The binder covered a largely polar surface of a MarR family protein, made up of helical residues and neighbouring loops, with an aromatic patch on one side and basic side chains nearby. All structures and outcomes here were computed rather than measured, with the effect of each swap inferred from a model of the complex.

Target sequence: MIQTKSSLKPQDIVILLKIIALGQKSWFHHTIAQELGMSQSEVSQSLNRSKYAGLIDDARKKVNKIAFNEFLIHGVAYAFPQQPGALVRGMLTAHSAEPLNKIIQATDKYVWPYAKGLERGQAIEPLYPTAVEASLKDNDLYELLTLVDAIRVGRVREKEMAKRELEKRILNV

Starting binder, a 71-residue minibinder: MPLKYKKFLKDAKEGIKKLPRGTTKDEAYQFHDDVVWENMDKHNITDKSPEIDKIHKELFEELQKRMKEVL

Predicted starting complex, target first:
């Protein structure tokens, strides 16, 4: 009999980043669900997948920051690949957003497609659709997601800068 | 509904009804999450379905009902 198991999903990364963005703040399944626009069922199943993958502890409360950083640095671009798409209206991401836009100058812009957005750029699909609205409500999460996007789609220098900044934030160094 | 889902709902709901008097709101939410996790493990709940989504909603509603009784 083959045991049913699930591999990591894009929302699992968003949930783990949200927990990191919360820092020392308390959180529960329902608060994560509400803030990320997800069901409690999805949050619960996501945390079980992350536990199985070794990215969160057995109590499903503390992110394994060393393991998670290793996955983001080396794995996320292969697991959840993205190529820049057509010019659309949206919300800045990757090298086009803070924090990287303060240290990288580029003529091109990358955006999450978003009808209420004020920017135009090449479309980058967010890891999860509700992540755009969640980022409007949580700037720490937004900056973490934009750094992950820079790893997913950036050129060599953009990836290098994103990996360094993301590591500082995840590992608090 | 699969038998494991029925057992999960029953056992988790019974666990939630045991929320002690005198807990804080945050303790109640943590109690709920712990009971749900324990019963997901016990009943091998690893799949996603509309039925399991309904169960999670019902369990949270049971917590809110119990909190009104004991908080």

In the starting model, binder helix 2 ran past target F28, H29 and H30 and on toward S44 and R60. The following loop reached target E42 and Q45, and helix 3 lay against H30, Q40 and S41.

## Round 1: M40L

Binder M40, in helix 2, packed against target S44. With M40L introduced, the predicted affinity of the binder for the target held steady, and the starting design remained the running best. Leucine also rested on S44, suggesting that a branched side chain could fill this spot about as well as methionine.

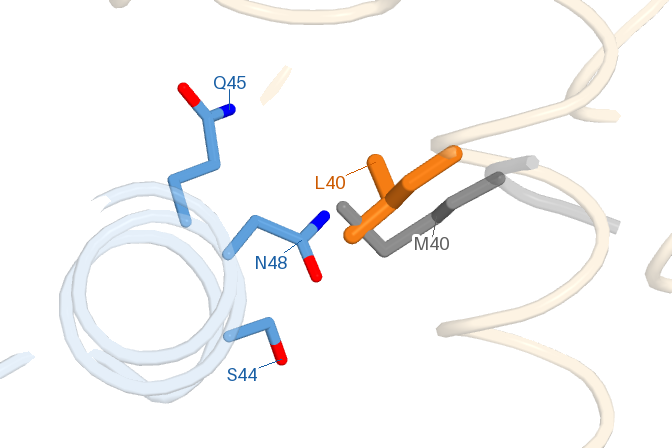
M40L near target S44, Q45 and N48, with the old side chain in gray, the new one in orange and target residues in blue. Dashes in these pictures mark polar contacts in a single prediction; the text counts only contacts that most of the models share.

## Round 2: D33A

Binder D33, in helix 2, lay against target H29 and hydrogen-bonded to its backbone. Introducing D33A sharply decreased the predicted affinity, and the swap was dropped. The variant could not be placed reliably on the target. Alanine has no side-chain hydrogen-bond acceptor, so the swap probably removed an anchor for helix 2.

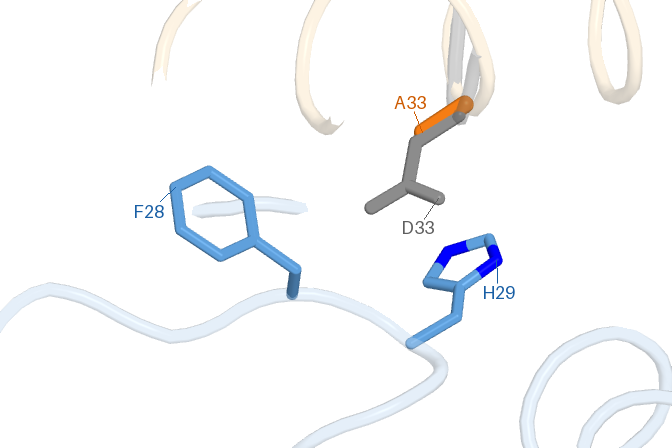
D33A, laid onto the earlier design's pose, beside target F28 and H29.

## Round 3: H56F

Binder H56, in helix 3, rested on target S41. The complex bearing H56F was predicted to be tighter than with the running best, and the swap was carried forward. Phenylalanine kept the S41 contact and also reached target Q40 and S44. Its larger, nonpolar ring probably covered this stretch of helix more fully, at a lower cost in shedding water.

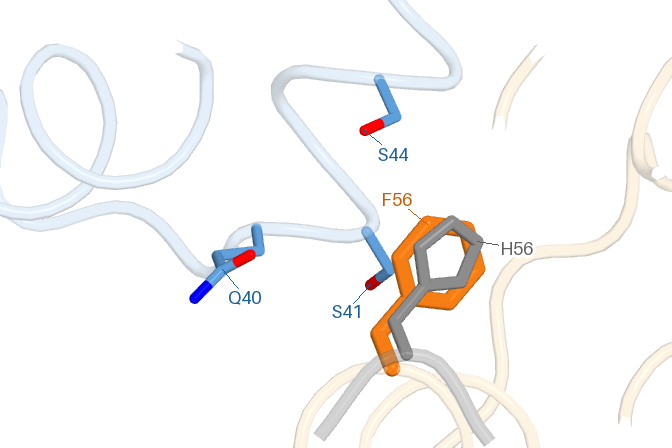
H56F with target Q40, S41 and S44.

## Round 4: D47L/D53F

Binder D47, in the loop, made a backbone hydrogen bond with target Q45, while D53 in helix 3 hydrogen-bonded to target S41. With D47L/D53F introduced, the modelled affinity fell steeply, and neither swap was kept. No dependable binding arrangement emerged. Phenylalanine could not reproduce the bond to S41, and leucine may have reshaped the loop, but their effects could not be separated.

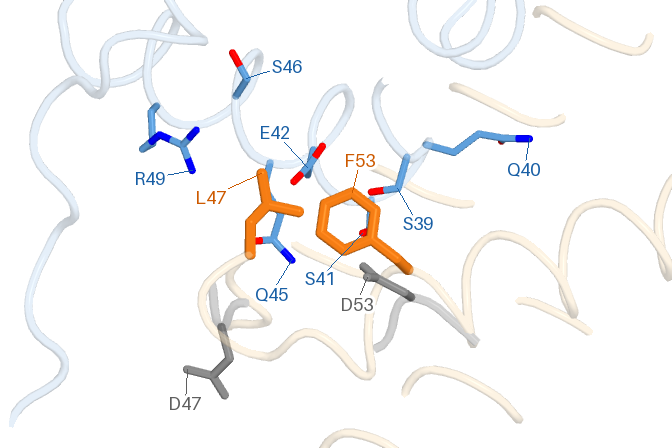
D47L/D53F, laid onto the earlier design's pose, near target S41, E42 and Q45.

## Round 5: W37D

In the running best, binder W37 in helix 2 packed against target R60. Introducing W37D increased the predicted affinity, and this variant became the running best. Aspartate stayed against R60 and added a salt bridge to it. A small polar side chain may have suited this charged loop better than a bulky indole, although size and charge changed together.

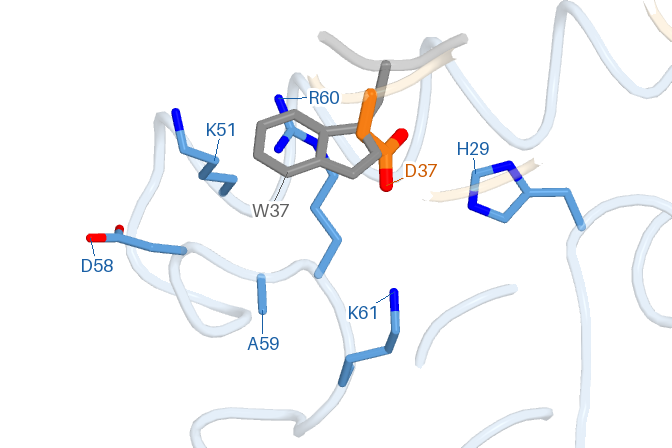
W37D with target H29, A59, R60 and K61.

## Round 6: F60N

Binder F60, in helix 3, packed against target H30 and Q40. The complex bearing F60N was predicted to be far looser than with the running best, so phenylalanine stayed. Asparagine hydrogen-bonded to target Q40, and binder K48 gained a backbone hydrogen bond with target Q45. These polar contacts apparently did not repay the loss of the ring's packing.

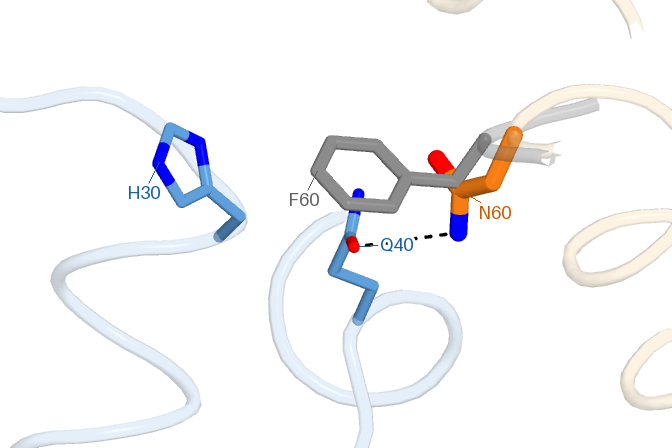
F60N beside target H30 and Q40.

## Round 7: D41S

Binder D41, in helix 2, formed a salt bridge with target R60. With D41S introduced, the computed affinity stayed about the same, and the running best was unchanged. Serine made no consistent contact with the target. The lost bridge may have contributed little because it was exposed to water, or because binder D37 already paired with R60.

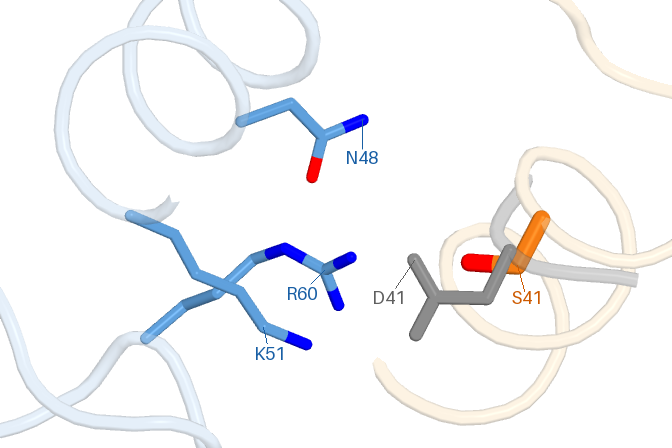
D41S with target N48, K51 and R60.

## Round 8: T46Y

Binder T46, in the loop, only grazed target S6 and Q45. Introducing T46Y left the predicted affinity essentially unchanged, and the swap was not adopted. Tyrosine lay against target K5, but this loop near the start of the target chain may have been too mobile to reward extra packing.

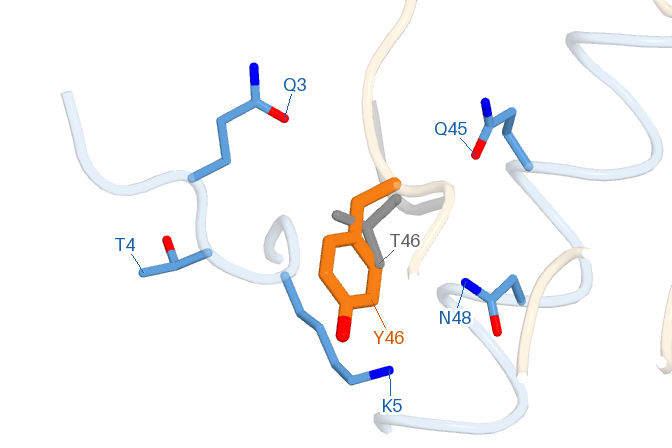
T46Y near target Q3, T4, K5 and Q45.

## Round 9: D37I/F56N

Binder D37 packed on target R60 and formed a salt bridge with it, while binder F56 covered target S41 and S44. The complex bearing D37I/F56N was expected to be much looser than with the running best, and both swaps were discarded. The model gave no trustworthy placement for the binder. Removing a polar partner for R60 and stripping the ring from position 56 were both plausible causes, and neither was isolated.

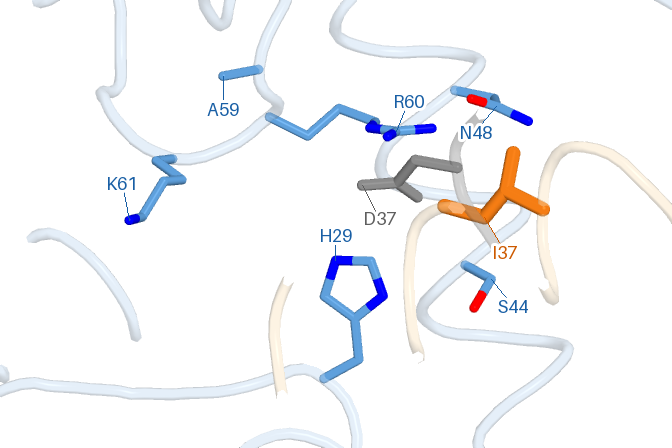
The D37I swap of this pair, with target H29, A59, R60 and K61.

## Round 10: F60M

Binder F60 again started out against target H30 and Q40. With F60M introduced, the predicted affinity fell, and the running best stood. Methionine retained the packing on H30 but not on target Q40. Nonpolar character alone therefore seemed insufficient, perhaps because a flexible chain could not span the site as a flat ring did.

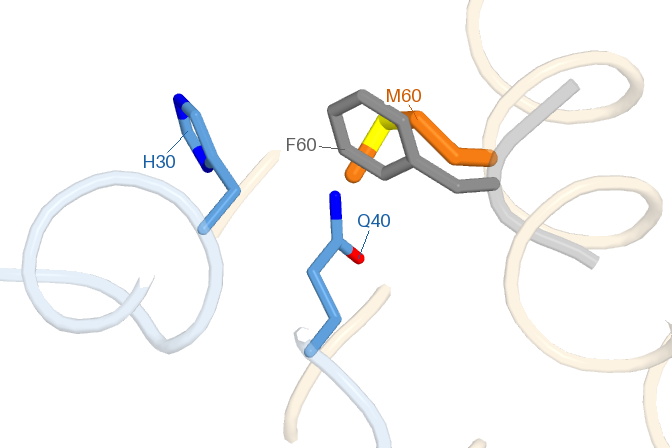
F60M with target H30 and Q40.

## Round 11: M40Q

In the running best, binder M40 touched target S44 and Q45. Introducing M40Q made little difference to the modelled affinity, and methionine was retained. Glutamine packed on S44 and hydrogen-bonded to it, but no longer rested on Q45. As with leucine, keeping a medium-sized side chain against S44 appeared to be enough, whatever its polarity.

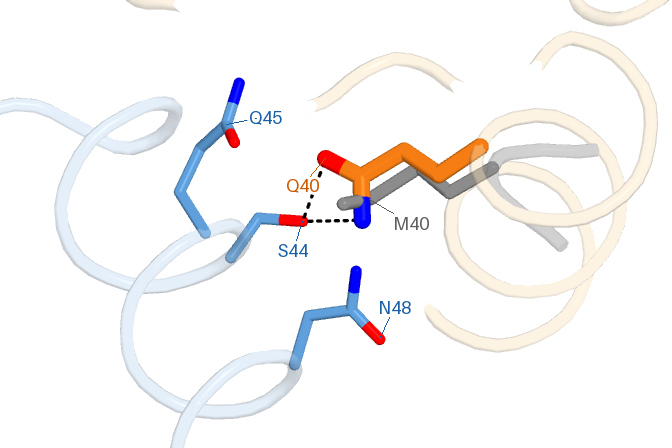
M40Q beside target S44, Q45 and N48.

## Round 12: D26W

Binder D26, early in helix 2, lay against target F28. The complex bearing D26W was predicted to be far looser than with the running best, and the swap was rejected. Tryptophan packed on target S26 and F28 and hydrogen-bonded to S26, but binder F60 lost its contact with target Q40. The bulky ring may have shifted the binder, gaining local contacts at the expense of the fit along helix 3.

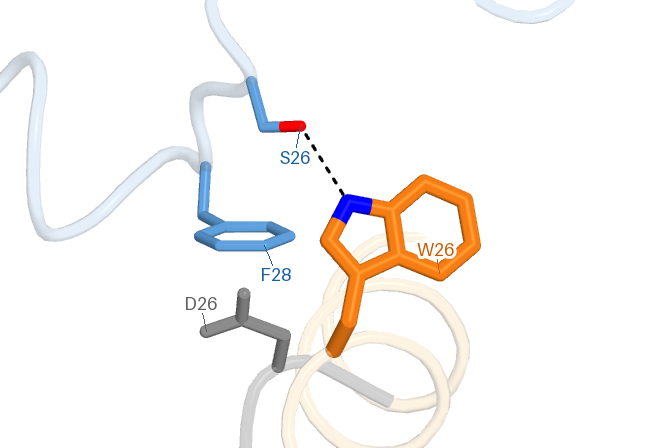
D26W with target S26 and F28.

## Round 13: Y29E

Binder Y29, in helix 2, packed against target F28 and H30. With Y29E introduced, the predicted affinity dropped sharply, so tyrosine was kept. Glutamate still touched F28 but exchanged packing on H30 for a hydrogen bond. Elsewhere, binder D41 gained a salt bridge with target K51, and binder D37 lost its bridge with target R60. A charged chain was probably a poor substitute for a ring against this aromatic patch.

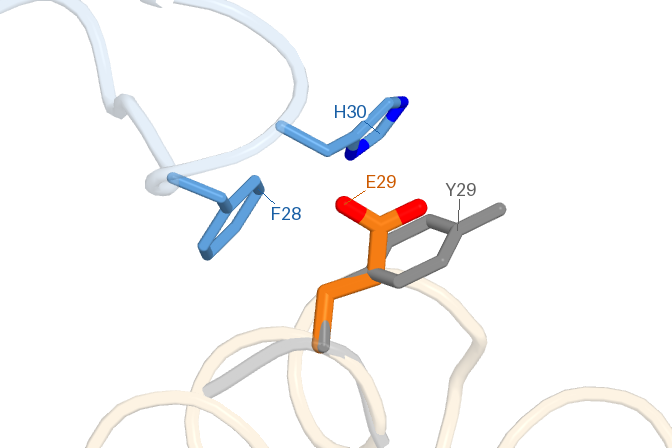
Y29E beside target F28 and H30.

## Round 14: T23S/D37N

Binder T23, in a loop, had no lasting contact with the target, whereas binder D37 had both packing and a salt bridge with target R60. Introducing T23S/D37N increased the predicted affinity, and both swaps entered the running best. Binder S23 likewise made no regular contact, and N37 packed on R60 without the salt bridge. The contacts did not explain the gain, and neither swap could be credited alone. The result did suggest that position 37 needed no negative charge.

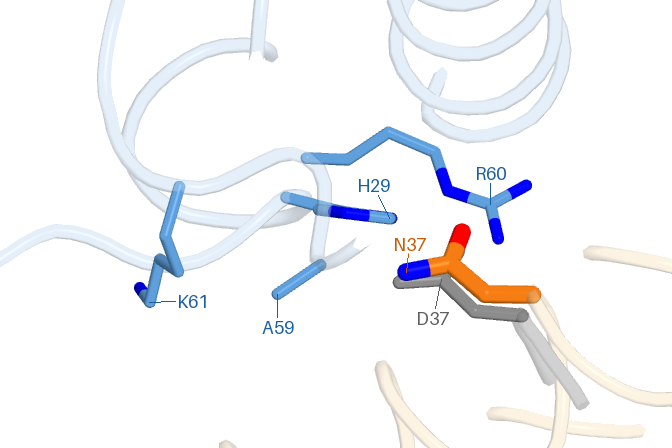
The D37N swap of this pair, with target H29, A59, R60 and K61.

## Round 15: F60T

Binder F60 still spanned target H30 and Q40. The complex bearing F60T was predicted to be looser than with the running best, and the swap was set aside. As with asparagine, the new side chain hydrogen-bonded to target Q40, and binder K48 gained a backbone bond with target Q45. All the replacements tried here lacked the ring and lost packing on Q40, the likely shared cause of their lower predicted affinity.

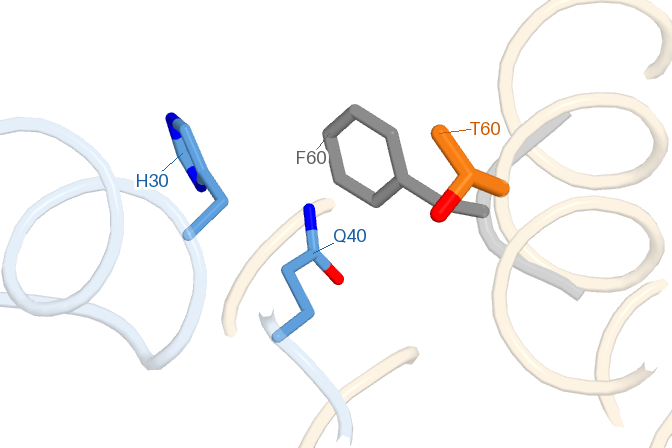
F60T with target H30 and Q40.

## The final design and the target's preferences

The best design overall came from round 14 and differed from the start by T23S/W37N/H56F. Its interface was modelled with confidence, and it was predicted to bind far more tightly than the starting design.

Final binder: MPLKYKKFLKDAKEGIKKLPRGSTKDEAYQFHDDVVNENMDKHNITDKSPEIDKIFKELFEELQKRMKEVL

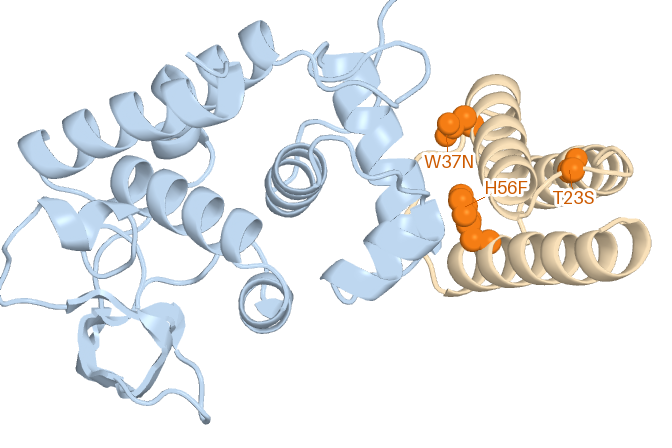
The whole final complex, with the target in pale blue, the binder in pale orange and the side chains that differ from the start as orange spheres.

The predictions favored aromatic side chains at three binder positions: Y29 against target F28 and H30, F60 across target H30 and Q40, and F56 over target S41 and S44. They also favored keeping binder D33 bonded to the backbone of target H29. Binder D47 and D53 appeared worth preserving, although they were changed only together. Facing target R60, position 37 did best with a small polar residue, charged or neutral, while positions 40, 41 and 46 tolerated the swaps tried without benefit.

The predictions argued against a bulky residue at binder position 26, and against trading ring packing at 29 or 60 for hydrogen bonds. Although this surface was largely polar, they favored a binder that laid well-fitted rings on it while keeping its polar anchor at target H29.